# A nanobody against the RCK C-terminal domain of transporter RB4869

The surface covered by this nanobody brings together a strand bearing an arginine, the start of a helix presenting proline and valine, and a loop carrying glutamate and isoleucine. It belongs to the RCK C-terminal domain of RB4869, an uncharacterized transporter from Rhodopirellula baltica. Nothing here has been tested at the bench: structures and effects on binding alike come from computation.

Target: GQSSAEIAESNSIGRRVVRIANPVVSGKRPSDIVAFADSPCQMSRVQREGRWRPTPPDYQFEIGDDVMLVGGASEIRRVSETLGE

Starting nanobody: QVQLQESGGGLVQAGGSLRLSCAASGSISNIIIVGWYRQAPGKLRELVAAINSSGRTYYADSVKGRFTISRDNAKNTVYLQMNSLKAEDTAVYYCNALQDRPGGGIKYWGQGTQVTVSS

Predicted structure:
Amino acid sequence: GQSSAEIAESNSIGRRVVRIANPVVSGKRPSDIVAFADSPCQMSRVQREGRWRPTPPDYQFEIGDDVMLVGGASEIRRVSETLGE
Amino acid sequence: QVQLQESGGGLVQAGGSLRLSCAASGSISNIIIVGWYRQAPGKLRELVAAINSSGRTYYADSVKGRFTISRDNAKNTVYLQMNSLKAEDTAVYYCNALQDRPGGGIKYWGQGTQVTVSS
């Protein structure tokens, strides 16, 4: 844990990989998810079947994808909680 | 190294019931979610129901109140009880398991079981 140090660093742009495991988002676009609609957190890349690529504009979540989030720490945490469980 | 075997499909009259089974074998540690998907001819495969390792369940809106997913940990088997079946439930049903690993999860699929609902 370095949650205090990570919080102090959260005023800068961070990056985190999240594995999609929440079935509620399956088949939905990021624009359909409230956490993305209210947040400037970006999803820059996605991996499906071991290949990272820029997130396509018509991306739909699939359980088992990994996504790279870019944004502030609190935004990344909120989006991660929505996507990962 | 996970094998999934579905069973329980078949032909059933509208309003009837079926129970699908998905038995898992092999190196089954760290399976974090098991789901039932279905695919009708000419349509995309869709998630119907899922159960995670803590027992939390999910259902697609089209099946809520009619389908129930459950797990028997002693048998390493996940079930889909399908009641009040309708013609639009006709599809091949696939079991899927996501195994969590560093560097990327692994998805395993069964070969599918046909469900046909007749009027």
């Amino acid at each position: 844990g370095q949650s205090s140090a990570e919080i102090a660093e959260s005023n800068s742009i961070g990056r985190r990989v999240v594995r999609i495991a929440n079935p509620v988002v399956s088949g939905k676009r990021p624009s359909d998810i409230v956490a993305f609609a209210d947040s400037p957190c970006q999803m820059s890349r996605v991996q499906r079947e071991g290949r990272w690529r820029p997130t396509p504009p018509d991306y739909q979540f699939e359980i088992g994808d990994d996504v790279m989030l870019v944004g502030g720490a609190s935004e990344i945490r909120r989006v991660s909680e929505t996507l990962g469980e | 190294q996970v094998q999934l075997q579905e069973s329980g499909g078949g032909l059933v009259q509208a309003g009837g019931s079926l129970r699908l089974s998905c038995a898992a074998s092999g190196s089954i540690s760290n399976i974090i979610i098991v789901g039932w998907y279905r695919q009708a001819p000419g349509k995309l495969r869709e998630l119907v129901a899922a159960i995670n390792s803590s027992g939390r369940t999910y259902y697609a809106d089209s099946v809520k109140g009619r389908f129930t997913i459950s797990r028997d940990n002693a048998k390493n088997t996940v079930y889909l009880q399908m009641n009040s079946l309708k013609a639009e439930d006709t599809a091949v049903y696939y079991c899927n398991a996501l195994q969590d690993r560093p560097g990327g999860g692994i998805k395993y699929w069964g070969q599918g079981t046909q469900v046909t609902v007749s009027s």

Residues are numbered sequentially along each chain, not by an antibody scheme. All substitutions are in the nanobody, and each variant is compared with the template, the best design so far.

(1) Glutamate in place of Arg101 and tryptophan in place of Gly105, both in CDR3, send computed binding sharply down. In the template, the backbone of Arg101 hydrogen-bonds to target Arg19, which Gly105 grazes. The variant cannot be placed reliably on the target, so crowding by the large indole is only a conjecture.

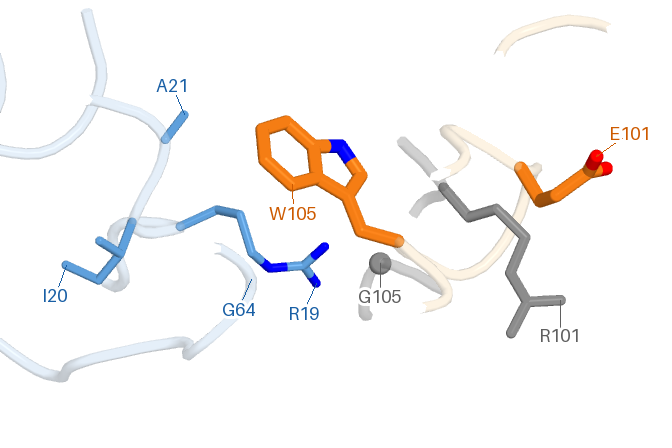
Positions 101 and 105 change to glutamate and tryptophan near target Arg19 and Gly64, with old side chains gray, new ones orange and target residues blue. The close-ups each come from a single predicted structure, whose polar contacts are dashed; the text goes by what most predictions agree on, which may be fewer bonds.

(2) Tryptophan in place of Ala50, aspartate in place of Tyr58 and lysine in place of Arg101 are predicted to weaken binding greatly. The first two positions, in CDR2, lie against target Pro23, and Tyr58 also covers target Val24. No dependable pose emerges; extra bulk and a carboxylate may both suit this nonpolar patch poorly.

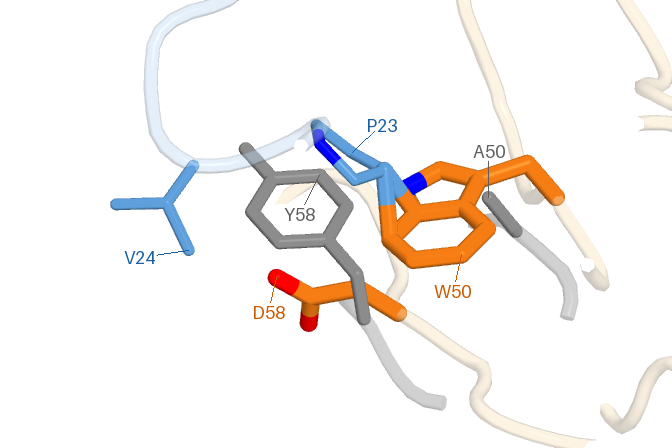
Tryptophan replaces Ala50 and aspartate replaces Tyr58 beside target Pro23 and Val24.

(3) With isoleucine in place of Thr57 and glutamate in place of Lys107, predicted binding is much reduced. Thr57 in CDR2 has no lasting contact, whereas Lys107 in CDR3 forms a salt bridge with target Glu62 and a hydrogen bond to the backbone of target Ile63. The new pose is uncertain, but repulsion between the two glutamates is a plausible cause.

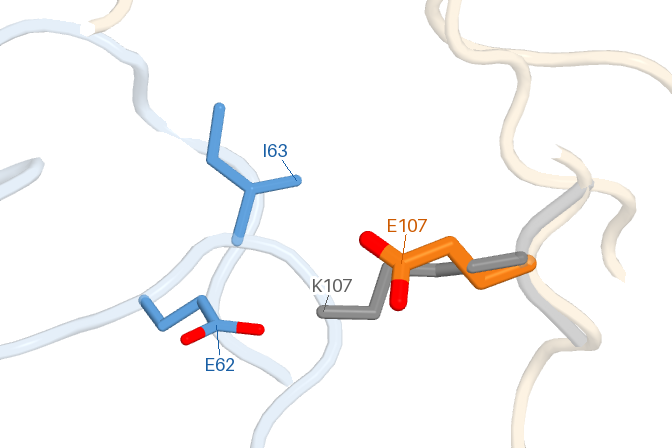
Glutamate replaces Lys107 near target Glu62 and Ile63, with the variant overlaid on the template's pose.

(4) Glycine in place of Arg101, glutamate in place of Pro102 and threonine in place of Gly103 are expected to hurt badly. Pro102 makes no steady contact, and Gly103 only brushes target Arg19 and Gln47. The variant has no credible pose. Moving glycine and removing proline could reshape CDR3, displacing the backbone that bonds to target Arg19.

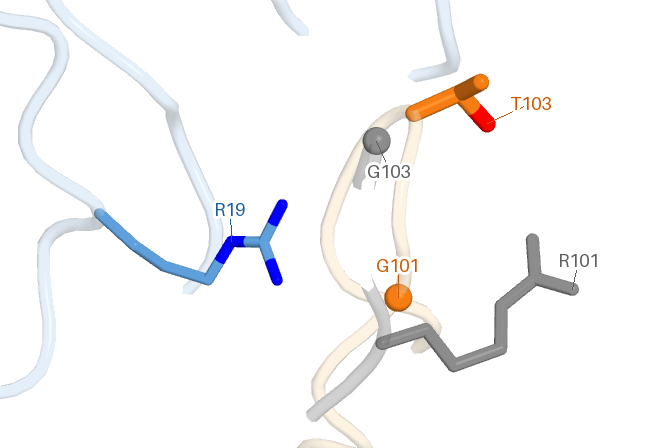
Glycine replaces Arg101 and threonine replaces Gly103 near target Arg19.

(5) Leucine in place of Ile32 and isoleucine in place of Tyr58 lower computed binding steeply. Ile32 in CDR1 just reaches target Ala21, while Tyr58 rests on target Pro23 and Val24. Both replacements are hydrophobic, yet the binding mode becomes unclear, and the old contacts do not show which is responsible.

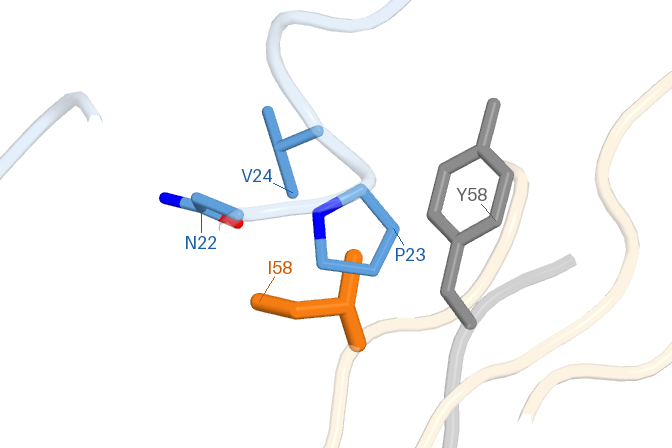
Isoleucine replaces Tyr58 beside target Asn22, Pro23 and Val24.

(6) Valine in place of Ile33 and leucine in place of Tyr58 leave predicted binding essentially unchanged. In CDR1, the shorter Val33 keeps target Ile63 and trades Pro23 for Ala21; Leu58 keeps target Pro23 but loses Val24. Nanobody Ile32 gains target Glu85, and nanobody Asn52 meets target Pro23 and hydrogen-bonds to the Ala21 backbone, while framework Leu47 leaves target Pro23. Gains and losses apparently balance, and the template stays.

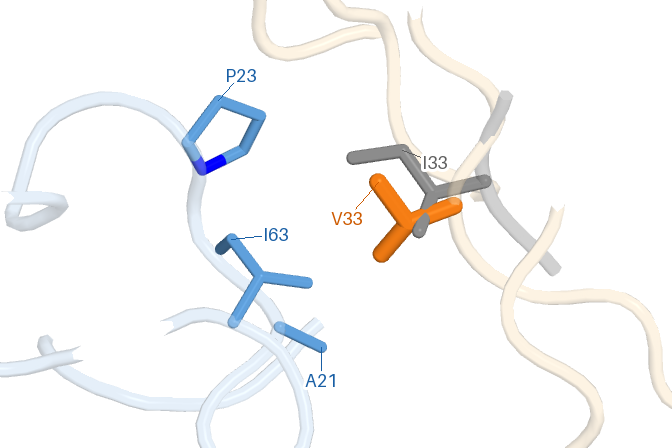
Valine replaces Ile33 among target Ala21, Pro23 and Ile63.

(7) Valine in place of Ile28, leucine in place of Asn52 and histidine in place of Lys107 are predicted to weaken binding severely. Neither Ile28 in CDR1 nor Asn52 in CDR2 steadily touches the target in the template. Histidine, shorter than lysine and mostly neutral, probably cannot maintain the salt bridge to target Glu62, although no reliable pose confirms this.

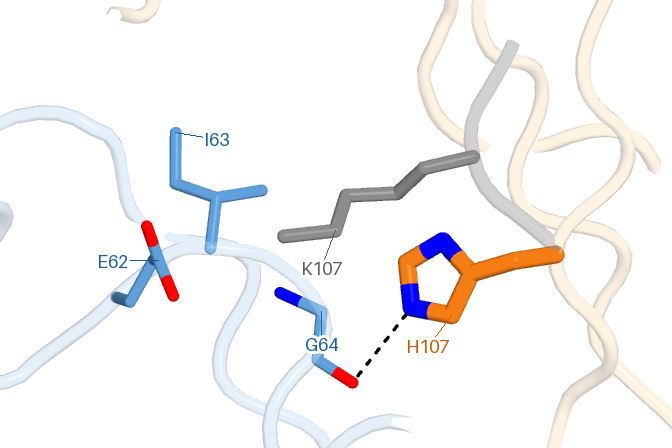
Histidine replaces Lys107 near target Glu62, Ile63 and Gly64.

(8) With arginine in place of both Gly104 and Gly105, computed binding falls a long way. Both CDR3 glycines skim target Arg19, and Gly104 also skims target Asp66. The variant's position is unresolved. Two long cations may crowd the loop and repel the target's arginine, despite the nearby aspartate.

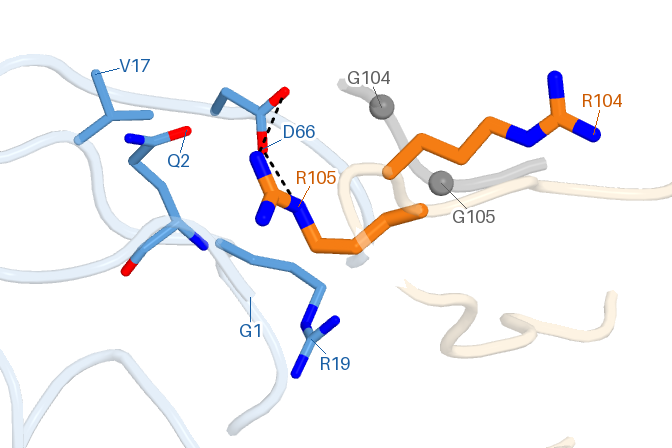
Arginines replace Gly104 and Gly105 near target Val17, Arg19 and Asp66.

(9) Leucine in place of Asn52 and glycine in place of Arg101 are expected to hurt considerably. No trustworthy pose remains. Asn52 has no steady contact to lose, and glycine could still make the backbone bond to target Arg19, so contacts alone do not explain the result.

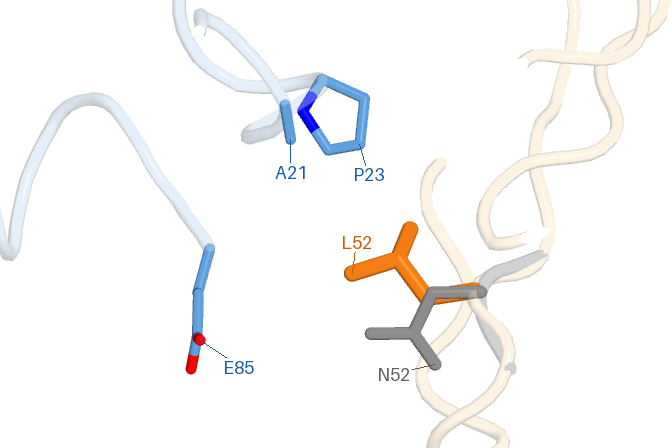
Leucine replaces Asn52 near target Ala21, Pro23 and Glu85, with the variant overlaid on the template's pose.

(10) Phenylalanine in place of Ile32, tyrosine in place of Ile33 and serine in place of Arg56 greatly reduce predicted binding. Ile33 sits against target Pro23 and Ile63, while Ile32 lightly touches target Ala21 and Arg56, in CDR2, grazes target Glu85. With the pose in doubt, the adjacent rings cannot be judged apart from the lost positive charge.

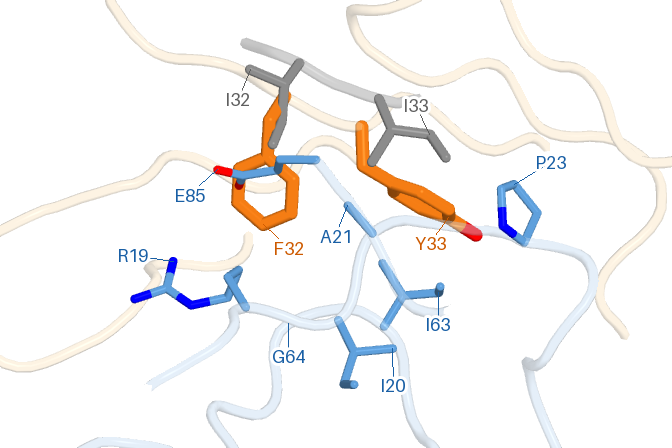
Phenylalanine and tyrosine replace Ile32 and Ile33 near target Ala21, Pro23 and Ile63.

(11) Computed binding drops heavily with leucine in place of Ile33 and glycine in place of Arg101. Leucine branches differently and might fit less well against target Pro23 and Ile63, but no convincing pose is found. Every variant that replaces Arg101 has fared poorly, though none changes it alone.

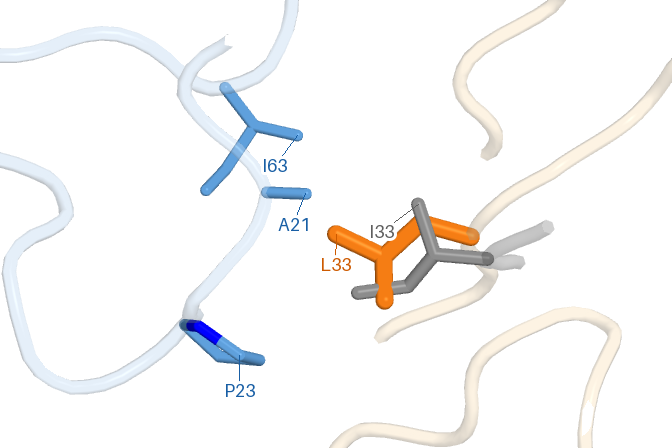
Leucine replaces Ile33 beside target Ala21, Pro23 and Ile63.

(12) Tryptophan in place of Asp100, tyrosine in place of Gly103 and glutamate in place of Gly105 are predicted to weaken binding drastically. Asp100 in CDR3 forms a salt bridge with target Arg19, which tryptophan cannot reproduce. That loss, together with added bulk at two glycines, may explain why the variant cannot be positioned with confidence.

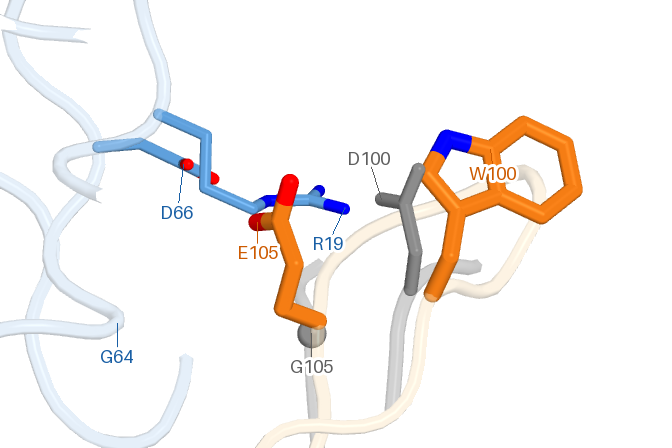
Tryptophan replaces Asp100 and glutamate replaces Gly105 near target Arg19, Gly64 and Asp66, overlaid on the template's pose.

(13) With arginine in place of Ser53, leucine in place of Thr57 and threonine in place of Leu98, predicted binding is improved. In CDR2, Ser53 and Thr57 have no steady contacts; Arg53 now forms a salt bridge with target Glu85, and Leu57 brushes target Pro23 and Val24. In CDR3, Thr98 leans on target Ile63, where Leu98 meets target Gly64.

Nanobody Asn52 gains contact with target Pro23 and a hydrogen bond to the Ala21 backbone, and nanobody Ser54 bonds to the backbone of target Glu85. Framework Leu47 loses target Pro23. The new charge pair is an attractive explanation, but no substitution is isolated. All three pass into the new template.

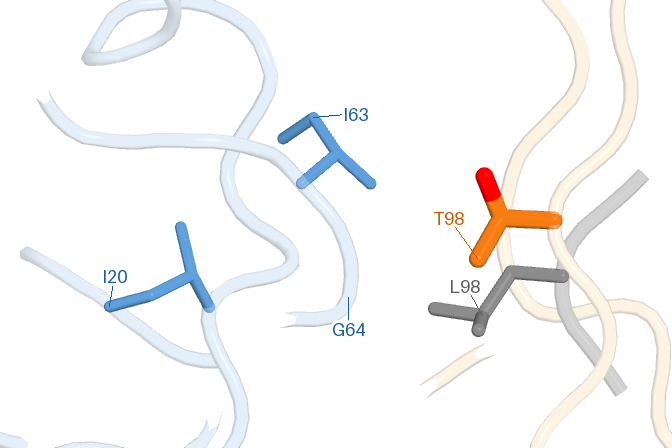
Threonine replaces Leu98 near target Ile20, Ile63 and Gly64.

(14) Valine in place of Ala50 and leucine in place of Gly104 take computed binding far down. Ala50 lies against target Pro23, and Gly104 passes close to target Arg19, Gln47, Gly64 and Asp66. No firm pose results. As with the earlier enlargements at these positions, lack of room is a reasonable inference.

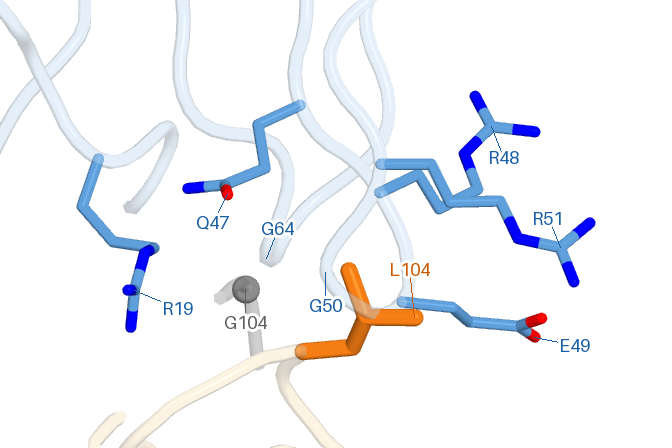
Leucine replaces Gly104 near target Arg19, Gln47 and Gly64, with the variant overlaid on the template's pose.

(15) Tyrosine in place of Ile33 and lysine in place of Tyr58 are predicted to strengthen binding greatly. Their partners stay the same: target Pro23 and Ile63 for position 33, and target Pro23 and Val24 for position 58. Tyrosine's ring may cover the proline more fully, while lysine's methylenes can lie on nonpolar surface with the charge exposed. The contacts do not apportion the gain, but Tyr33, also present in variant 10, is evidently acceptable in this setting. Both substitutions join the template.

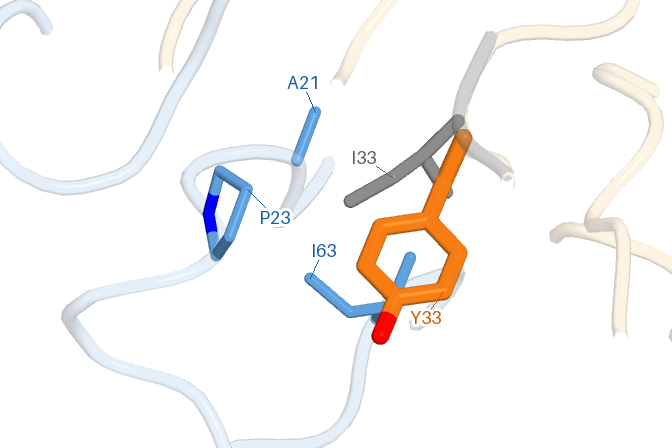
Tyrosine replaces Ile33 beside target Ala21, Pro23 and Ile63.

(16) Tryptophan in place of Tyr33, glycine in place of Arg53 and aspartate in place of Gly105 are expected to hurt substantially. Gly53 gives up the salt bridge and packing with target Glu85. Tryptophan may be too large against target Pro23 and Ile63, and aspartate may disturb the backbone hydrogen bond that Gly105 now makes with target Gly64. No reliable pose distinguishes these possibilities.

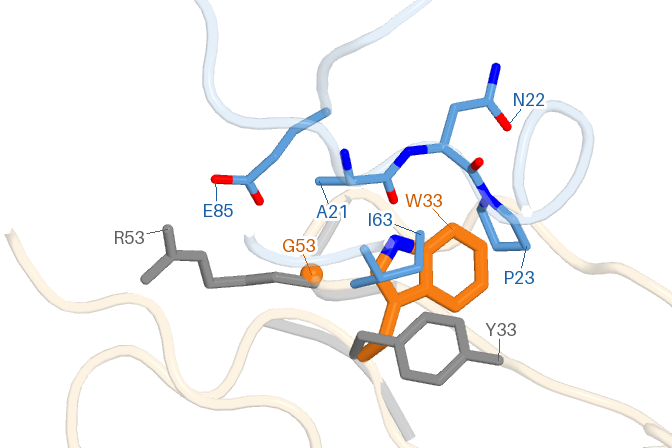
Tryptophan replaces Tyr33 and glycine replaces Arg53 near target Pro23, Ile63 and Glu85, overlaid on the template's pose.

(17) Histidine in place of Arg56 and leucine in place of Lys58 markedly reduce predicted binding. His56 still packs against target Asn22 and Glu85 but loses arginine's hydrogen bonds to the backbone of target Glu81, Gly84 and Glu85. Leu58 keeps target Pro23 and Val24. The missing bonds are the likelier cause, since histidine lacks arginine's reach and spread of donors, although losing lysine's charge may also matter.

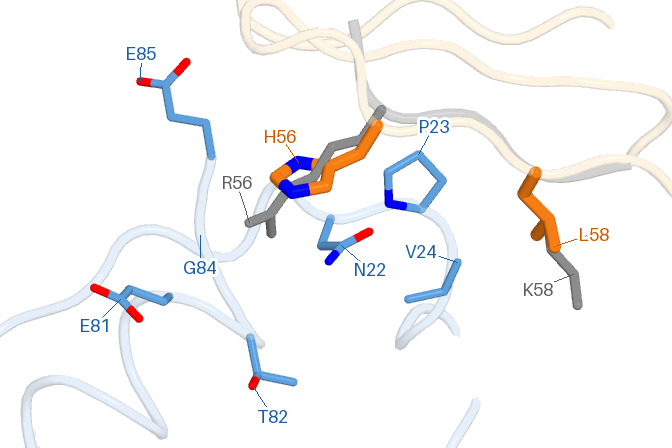
Histidine replaces Arg56 and leucine replaces Lys58 near target Asn22, Pro23, Val24, Glu81 and Glu85.

(18) With aspartate in place of Asn52, tyrosine in place of Gly103 and isoleucine in place of Gly105, computed binding plunges. Asn52 bonds to the backbone of target Ala21, and aspartate lacks its amide donor. The glycines pair backbone to backbone with the target, Gly103 with Glu49 and Gly50, and Gly105 with Gly64. Bulky side chains could prevent so close an approach, though the new pose is indeterminate.

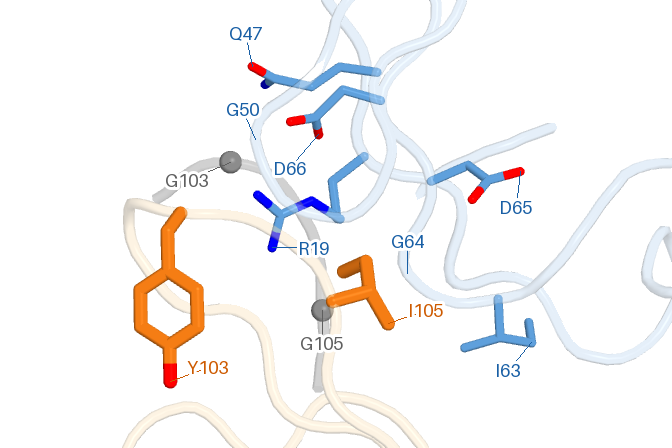
Tyrosine and isoleucine replace Gly103 and Gly105 near target Arg19, Gly50 and Gly64, overlaid on the template's pose.

(19) Leucine in place of Arg56 and asparagine in place of Gly105 are predicted to weaken binding sharply. Leucine's side chain cannot hydrogen-bond to the backbone of target Glu81, Gly84 or Glu85, and asparagine may disrupt the loop's approach to target Gly64. The variant has no dependable pose, and either change could be responsible.

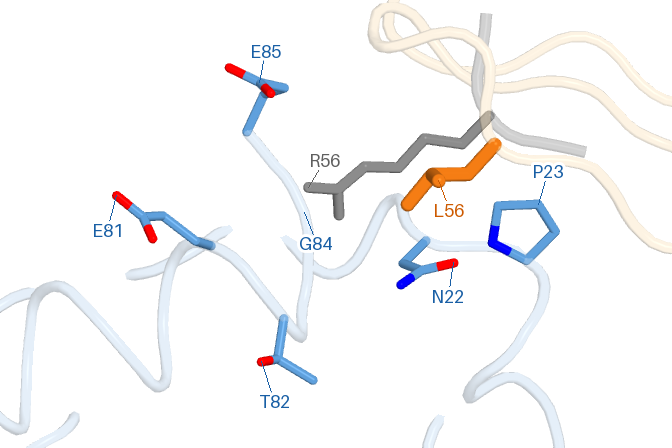
Leucine replaces Arg56 near target Asn22, Glu81, Gly84 and Glu85.

The best design overall is variant 15, which carries Tyr33, Arg53, Leu57, Lys58 and Thr98. Its predicted binding is far better than that of the starting nanobody, and its interface is modelled with confidence.

Final nanobody: QVQLQESGGGLVQAGGSLRLSCAASGSISNIIYVGWYRQAPGKLRELVAAINRSGRLKYADSVKGRFTISRDNAKNTVYLQMNSLKAEDTAVYYCNATQDRPGGGIKYWGQGTQVTVSS

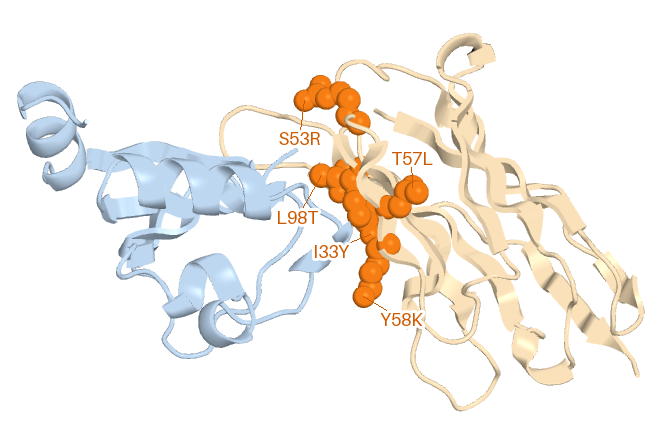
The final complex shows the target in pale blue and the nanobody in pale orange, with side chains that differ from the start as orange spheres.

The predictions favor a binder that covers the target's nonpolar Pro23, Val24 and Ile63 and answers the surrounding charges. On the nanobody, that means tyrosine at 33 together with lysine at 58, a small alanine at 50, and threonine at 98 against target Ile63. Nanobody Asp100 pairs with target Arg19, Lys107 with target Glu62, and Arg53 with target Glu85. Exposed target backbone calls for hydrogen-bonding partners, supplied by the nanobody's Asn52, Ser54 and especially Arg56, and by a CDR3 that keeps Arg101 and glycines at 103 to 105.

Because substitutions are always tried in groups, these preferences remain inferences. The predictions argue against enlarging Ala50 or the CDR3 glycines, removing or reversing the paired charges, and exchanging Arg56 for a side chain that cannot reach and bond to the backbone at the end of the target's chain.